# Changing a nanobody against a bacterial Rrf2 regulator

The starting design was a nanobody modelled against a bacterial Rrf2 family transcriptional regulator. Nothing here was measured experimentally: both the structures and the effects on binding are computational predictions.

Target sequence: MLSITSQYALRALSHLARQTEGAVLGRDLAESVEIPANYLSKVLLVLRNAGLVDTTRGSGGGYRLRRPADEIRLIDVVELFEEISPGPHASLFEY

Starting nanobody: QVQLQESGGGLVQTGGSLRLSCKASGRIPAGYALAWSRQAPGKQREFVASIQVLMGNTYYSGSVKGRFTVSRDNAKETVYLQMNDLKPEDSAVYYCAAGRSDTGVVPEEDVRYWGRGTQVTVSS

In silico complex, binder last:
């Protein structure tokens, strides 16, 4: 089974994938996906460093996907947080 | 592959202090914890302390809580175990370990990487 941290990462990315407008503020994202804000900020930093999420600063800042959701594989996300046996090949879009 | 190497073990008198280090080579997944376990002769290996990689939360067995402190230096990829007020019962081979941890404690079956161990001997 996926770790809690991997599940949080996928939950956050899935929410961002469904946004039609711009970046999502970190506090709004944490509230929407029901992840503690300090936990989410650390998860998002890992995702940003891996090139999956972009950030902007300031009052109009926030988070957005760096790549289209259908180009992000579940394994690209999960392997950041745990070691994976071969299996999940679905894209983030299908999650 | 992750390799873990302990150092800092040795002989110390009762009431003394010792600091163990564990250097990690390779990438530790962010959902892992780094842990210390120990094994005294003729006994089962037991959990001592852990620190979560992502959140930095620490966990301790009851026998060491208040005397031992686990910490991590991310820049050096090193985890430490500061052991204070040492007792003869603390004498053991101490192992660094890494594995997935949803609850903070890393059960032995969930450990993916073990170090070779370092001996700590506490004399009377």
């Amino acid at each position: 089974m996926l770790s809690i941290t991997s599940q949080y990462a996928l939950r956050a990315l899935s929410h961002l994938a469904r946004q039609t407008e711009g970046a999502v503020l970190g506090r709004d994202l944490a509230e929407s996906v029901e992840i503690p804000a300090n936990y989410l900020s650390k998860v998002l930093l890992v995702l940003r460093n891996a090139g999956l999420v972009d950030t902007t600063r300031g009052s109009g800042g926030g988070y957005r996907l760096r790549r289209p959701a259908d180009e992000i594989r579940l394994i690209d996300v999960v392997e950041l947080f745990e070691e994976i046996s071969p299996g999940p090949h679905a894209s983030l879009f299908e999650y | 592959q992750v390799q873990l190497q302990e150092s800092g073990g040795g002989l110390v008198q009762t009431g003394g202090s010792l600091r163990l280090s564990c250097k990690a080579s390779g990438r530790i997944p962010a959902g892992y914890a780094l842990a210390w376990s120990r094994q005294a002769p003729g006994k089962q290996r037991e959990f001592v302390a852990s620190i979560q990689v992502l959140m930095g939360n620490t966990y301790y067995s009851g026998s060491v809580k208040g005397r031992f402190t686990v910490s991590r230096d991310n820049a050096k990829e090193t985890v430490y175990l500061q052991m204070n007020d040492l007792k003869p019962e603390d004498s053991a081979v101490y192992y660094c370990a890494a594995g997935r941890s949803d609850t903070g404690v890393v059960p032995e079956e969930d450990v993916r990487y073990w170090g070779r161990g370092t001996q700590v001997t506490v004399s009377s």

Numbering runs sequentially along each chain, without an antibody scheme. Residues belong to the nanobody unless marked as the target's.

CDR1 lay along target residues E79 to E82. R27 hydrogen-bonded to the backbone there, P29 and Y32 supplied packing, and A30 and G31 made backbone-to-backbone hydrogen bonds with target L80 and F81. In CDR2, L54 and M55 rested on the target helix carrying Y39 and K42. CDR3 reached the target's N-terminus through R100 and D102, and its acidic E82 and E83 through R100, R112 and Y113.

## Step 1: R100->Q

R100->Q was predicted to boost binding, and this variant became the current lead. Arginine had formed a salt bridge with target E82, hydrogen-bonded to the target's M1 backbone and touched its S3. The shorter, neutral glutamine only grazed target S3, F81 and E82, and Y32 lost its packing against target E82. These losses do not explain the gain.

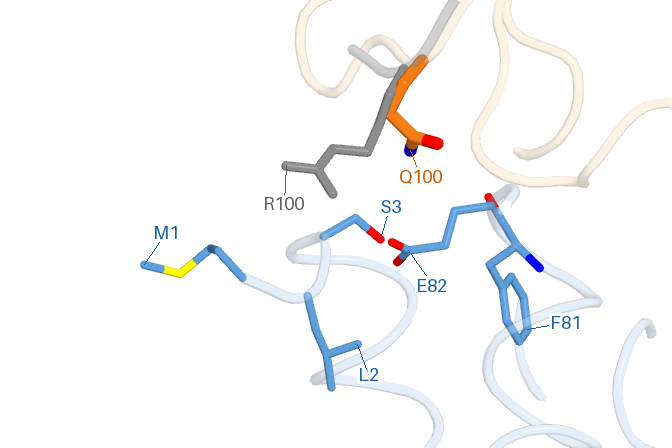
R100->Q near target M1, S3, F81 and E82, with the old side chain gray, the new one orange and target residues blue. These views use one predicted model apiece and draw its polar contacts as dashes; the discussion ignores those that don't recur across predictions.

## Step 2: D102->Y and Y113->H

Combining D102->Y with Y113->H gave a poorer predicted binder than the current lead. D102 had rested against target I4, while Y113 had packed against and hydrogen-bonded to target E83. Histidine may be too short to keep that bond, but the variant could not be placed reliably, and either change could be responsible.

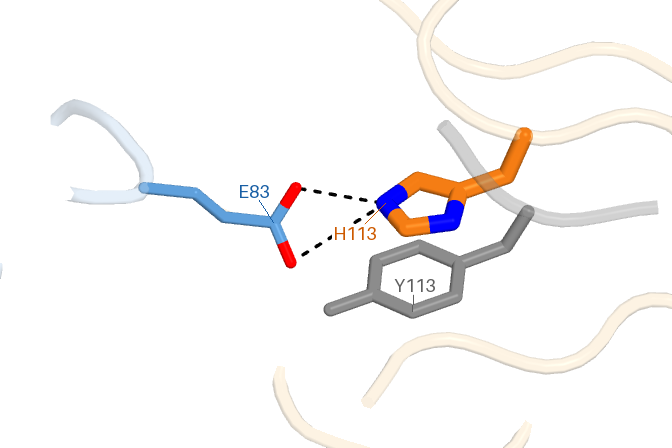
Y113->H beside target E83.

## Step 3: Y32->R and Q100->S

Y32->R with Q100->S was far inferior by the score. In the current lead, Y32 hydrogen-bonded to target E83 and Q100 made only glancing contact. Arginine might seem a natural partner for this acidic patch, yet no dependable binding arrangement emerged for the pair.

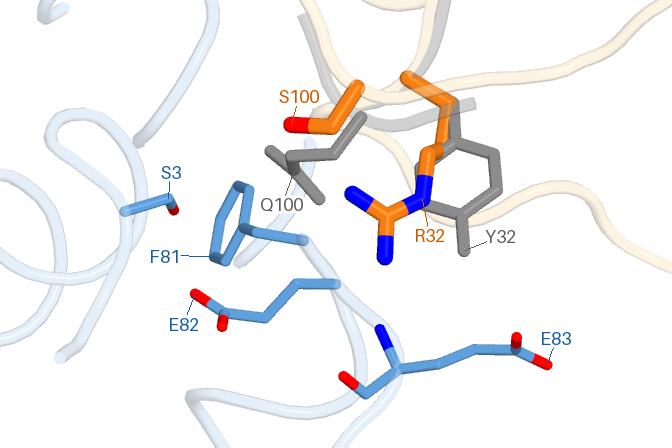
Y32->R and Q100->S, overlaid on the earlier pose near target S3, F81, E82 and E83.

## Step 4: R112->P

R112->P left predicted binding about the same and was not kept. Proline gave up the salt bridge to target E83 and made no lasting contact, while Q100 gained packing against target E82. The bridge may have contributed little, or the new packing may have offset its loss.

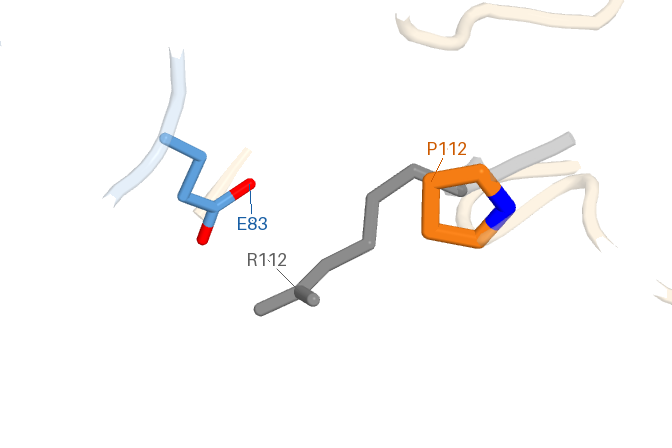
R112->P beside target E83.

## Step 5: L54->V

L54->V was predicted to diminish binding sharply. Leucine had nestled against target Y39 and K42, whose ring and long aliphatic stem suit a nonpolar partner. With valine, the pose was uncertain. Being shorter and branched closer to the backbone, it probably fitted this surface less well.

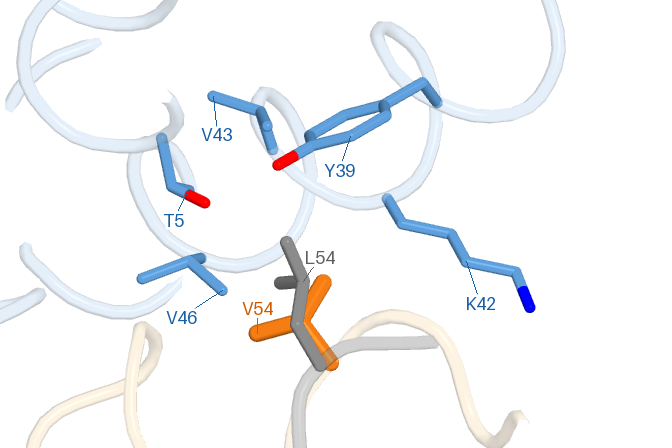
L54->V among target T5, Y39, K42, V43 and V46.

## Step 6: A30->S and Y113->L

Together, A30->S and Y113->L made a much poorer predicted binder, with no trustworthy pose. A30 had sat against target V46 and F81, nonpolar surroundings that may disfavor serine's hydroxyl. Leucine, meanwhile, could not supply Y113's hydrogen bond to target E83. The two effects could not be separated.

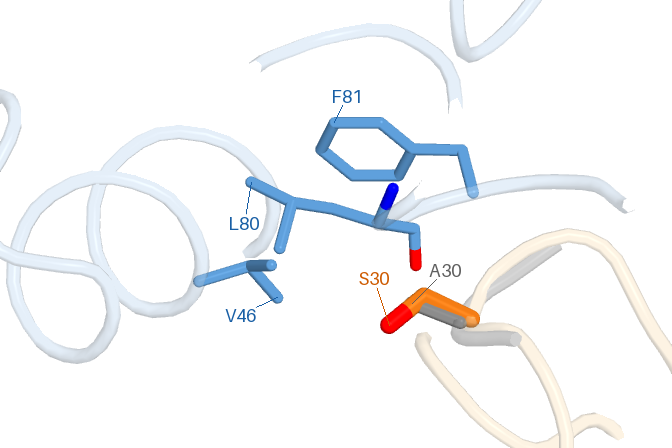
A30->S, overlaid on the earlier pose near target V46, L80 and F81.

## Step 7: L54->Y and M55->D

By the score, L54->Y plus M55->D was greatly inferior. Both original residues had leaned on target Y39 and K42, with M55 also touching target N38. The new complex was uncertain, but a bulky ring and a carboxylate plausibly disrupted this packing, despite the target's nearby lysine.

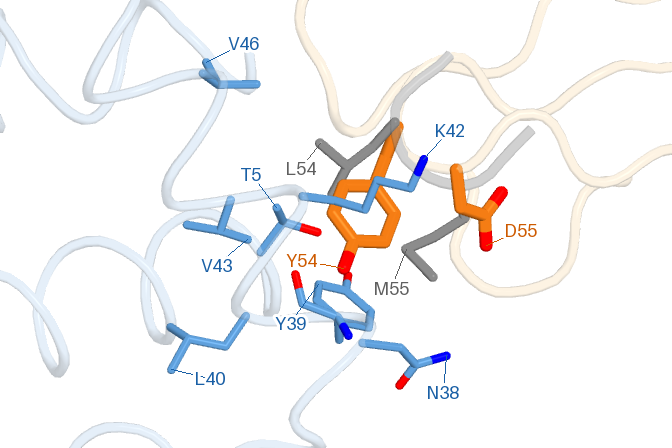
L54->Y and M55->D, overlaid on the earlier pose near target N38, Y39 and K42.

## Step 8: P29->W and Y113->K

P29->W with Y113->K was predicted to diminish binding. Tryptophan kept proline's packing against target F81 and E82, extended it to target E83 and hydrogen-bonded to the target backbone at E79 and E82. D102 also gained contacts with target S3 and I4. Lysine, however, lost Y113's hold on target E83. That loss, or the loss of proline's rigidity, may have outweighed the additions.

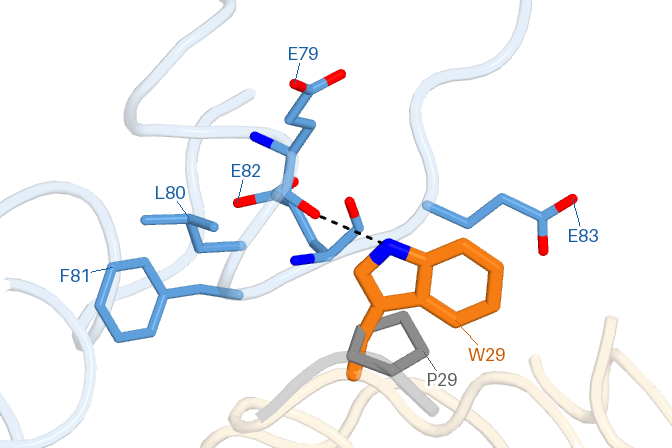
P29->W along target E79 to E83.

## Step 9: Y32->K

On its own, Y32->K produced a far poorer predicted binder. Tyrosine had hydrogen-bonded to target E83, whereas the lysine variant had no well-defined placement. Together with step 3, this suggested that a flexible, positive side chain could not replace the ring.

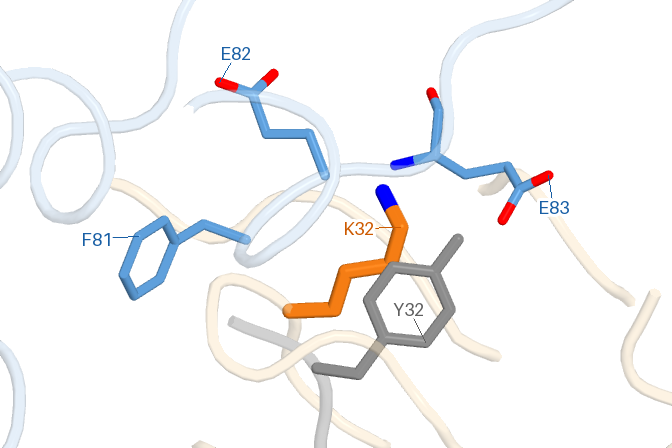
Y32->K near target F81, E82 and E83.

## Step 10: M55->F and Q100->R

The pair M55->F and Q100->R was much inferior by the score, and its pose was unreliable. Q100 had scarcely met the target, while M55 had lain against target N38, Y39 and K42. Since the starting design accommodated R100, a rigid phenylalanine replacing flexible methionine was the likelier source of so large a drop.

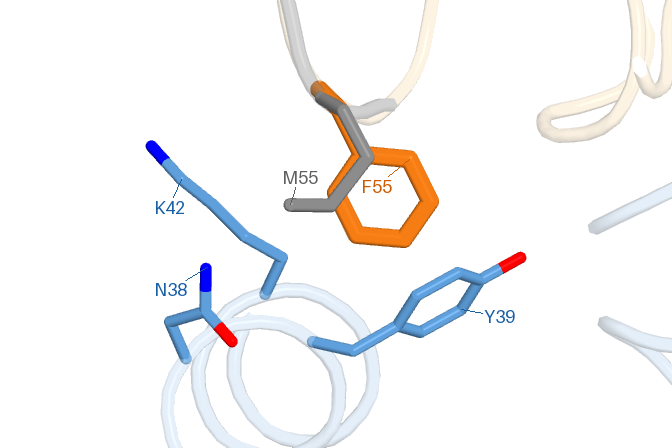
M55->F, overlaid on the earlier pose near target N38, Y39 and K42.

## Step 11: A30->V

A30->V was predicted to diminish binding greatly. Alanine had tucked against target V46 and F81 while its backbone bonded to target L80. Valine yielded no convincing pose. Its extra bulk may have kept the backbones apart, suggesting that nonpolar character alone was not enough here.

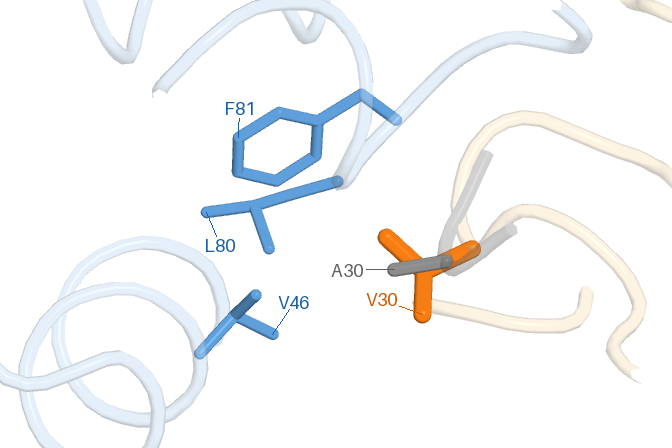
A30->V beside target V46, L80 and F81.

## Step 12: L54->I and D102->G

Making L54->I alongside D102->G gave a much poorer predicted binder that could not be positioned with confidence. L54 had contacted target Y39 and K42, and D102 had contacted target I4. Isoleucine shares valine's branching and may have fitted poorly, though glycine also removed a side chain and could have loosened CDR3.

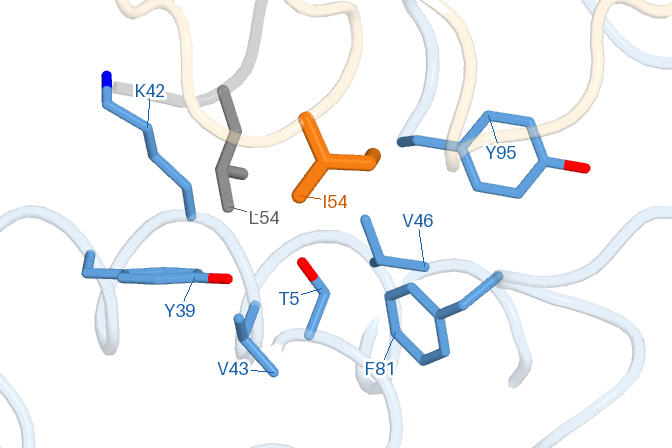
L54->I among target T5, Y39, K42, V43 and V46.

## Step 13: L54->M and R112->F

L54->M with R112->F was inferior by the score. Methionine retained leucine's contacts with target Y39 and K42 and added target T5, V43 and V46. But phenylalanine found no steady partner, and target E83 lost both its salt bridge with R112 and its hydrogen bond with Y32. The broader packing may not have repaid those polar losses.

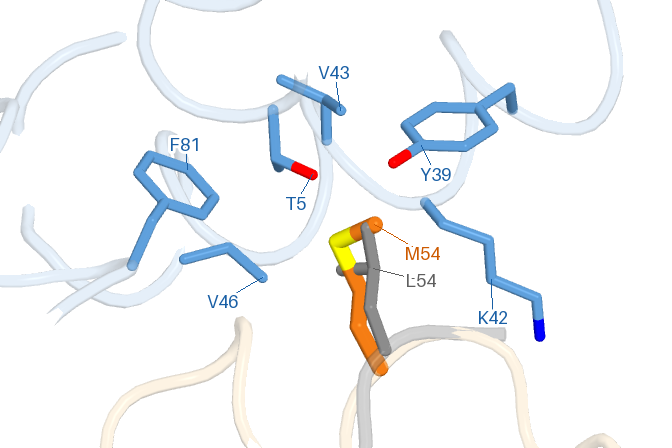
L54->M among target T5, Y39, K42, V43 and V46.

## Step 14: Q100->R and R112->K

Q100->R and R112->K together were predicted to diminish binding. R100 regained its salt bridge with target E82 and its contacts with target M1 and S3. Lysine merely brushed target E83, so keeping the charge did not keep R112's bridge. Reversing step 1 could itself account for the decline.

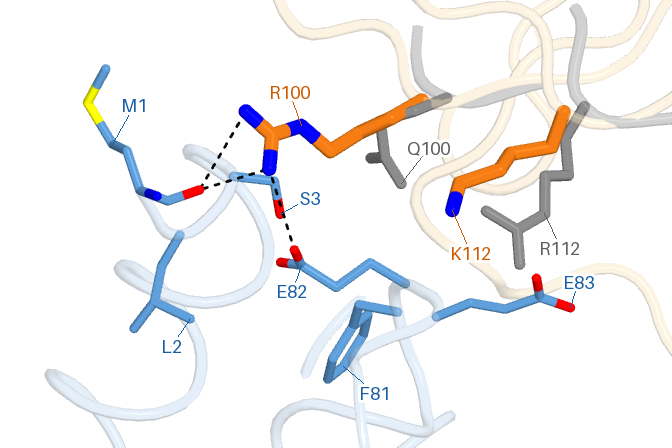
Q100->R and R112->K near target M1, S3, E82 and E83.

## Step 15: Y32->F and V105->L

Y32->F with V105->L gave a better predicted binder, which became the current lead. Phenylalanine kept the ring and packed against target E83 in place of tyrosine's hydrogen bond, suggesting that the hydroxyl was dispensable. Position 105 had no stable target contact before or after. R27 gained a hydrogen bond to the target's L80 backbone, and Q100 settled against target E82. Neither change could be credited alone.

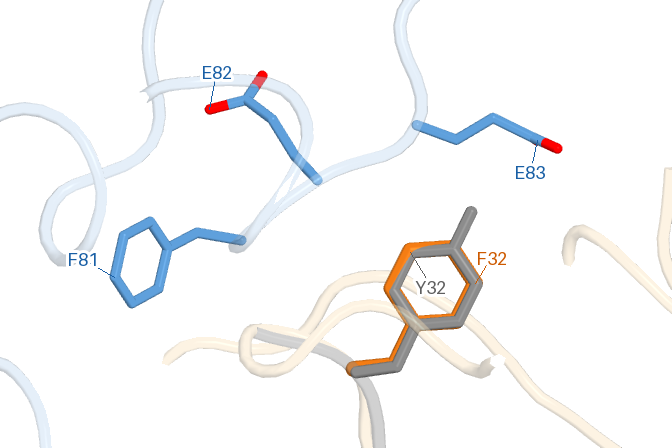
Y32->F near target F81, E82 and E83.

## Step 16: L54->R

L54->R was far inferior to the current lead by the score, and gave no credible pose. Leucine had packed against target Y39 and K42. A long, positive side chain probably spoiled that fit and may have been repelled by the target's lysine.

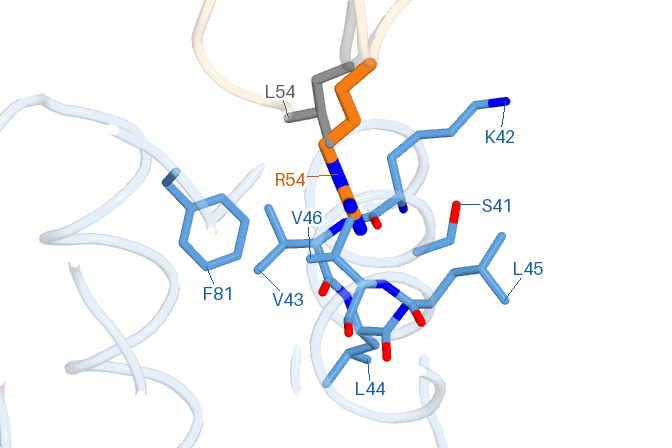
L54->R, overlaid on the earlier pose near target K42, V43 and V46.

## Step 17: P29->F and R112->Q

P29->F plus R112->Q was predicted to diminish binding substantially. Proline had rested on target F81 and E82, and R112 had packed against and salt-bridged target E83. The variant's placement was unresolved. Because losing that bridge was tolerated in step 4, replacing proline seemed the likelier cause.

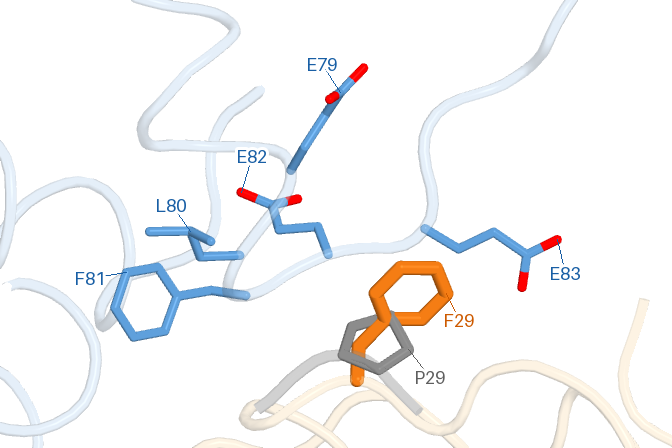
P29->F along target E79 to E83.

## Step 18: V106->L and E108->P

V106->L with E108->P was superior by the score, and both entered the current lead. Neither CDR3 position touched the target consistently, before or after. Elsewhere, R27 moved its hydrogen bond from the target's L80 backbone to that of E79, and A30 regained contact with target V46. Proline may have stiffened the loop, but direct contacts do not explain the result.

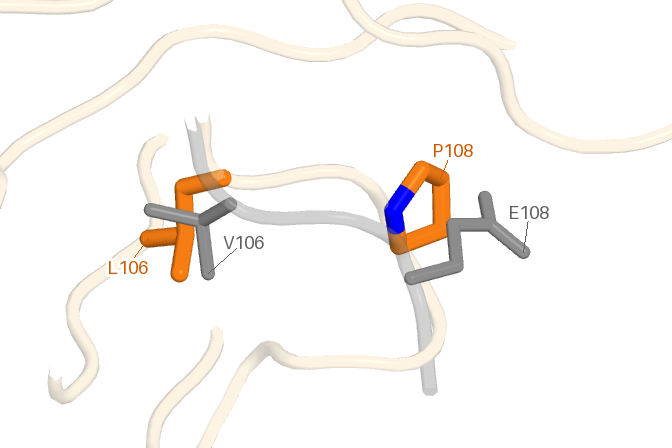
V106->L and E108->P, with no target residue close enough to draw.

## Step 19: G31->L and Q100->R

G31->L together with Q100->R was predicted to boost binding, and both were kept. Leucine preserved glycine's backbone hydrogen bond with target F81 and added packing against target T5 and F81. R100 replaced glutamine's packing against target E82 with a salt bridge, while D102 lost contact with target I4. Arginine had not been favored earlier, so leucine plausibly drove the gain, although it was never tested alone.

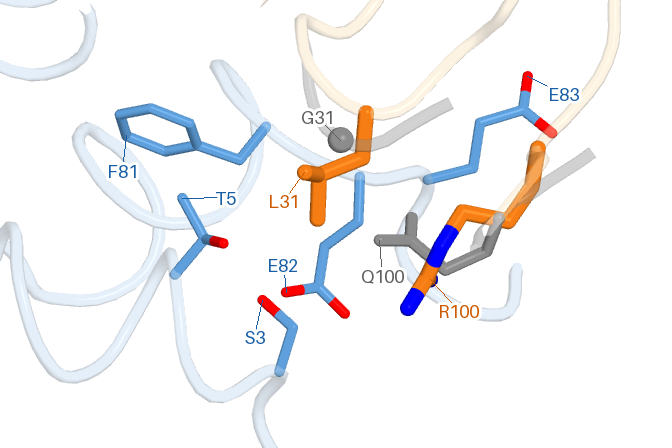
G31->L and Q100->R near target S3, T5, F81, E82 and E83.

## The resulting design

Step 19 gave the best design overall, a far better predicted binder than the start, with a confidently modelled interface. It carried G31->L, Y32->F, V105->L, V106->L and E108->P, with position 100 back to arginine.

Final nanobody: QVQLQESGGGLVQTGGSLRLSCKASGRIPALFALAWSRQAPGKQREFVASIQVLMGNTYYSGSVKGRFTVSRDNAKETVYLQMNDLKPEDSAVYYCAAGRSDTGLLPPEDVRYWGRGTQVTVSS

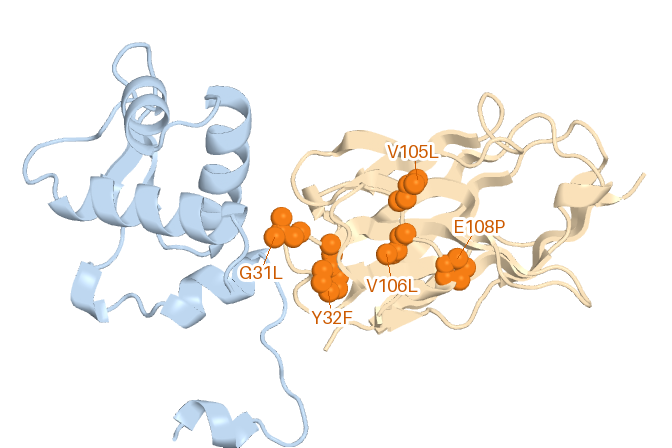
The whole final complex, with the target pale blue, the nanobody pale orange and side chains that differ from the start as orange spheres.

## What this target wants from a binder

The predictions favored a CDR1 that pairs its backbone with target L80 and F81 and surrounds those bonds with close packing. That meant proline at 29, a small alanine at 30, leucine at 31 and an aromatic ring at 32, with R27 lying against target E79 and L80. On the target's Y39 and K42, they favored the nonpolar pair L54 and M55.

At the acidic patch, the best model paired R100 with target E82, and R112 and Y113 with target E83. The preference at 100 appeared to depend on context, and the R112 bridge could be lost with little effect. Every variant replacing Y113 fared worse, though always with a second change. Changes outside the contact surface, at 105, 106 and 108, also accompanied predicted gains.

The predictions argued against extra bulk at 30, positive charge at 32, and shortening or charging 54. Paired changes also cautioned against large aromatics at 29 and an acid or ring at 55. Extra contacts or a complementary charge alone did not ensure better predicted binding.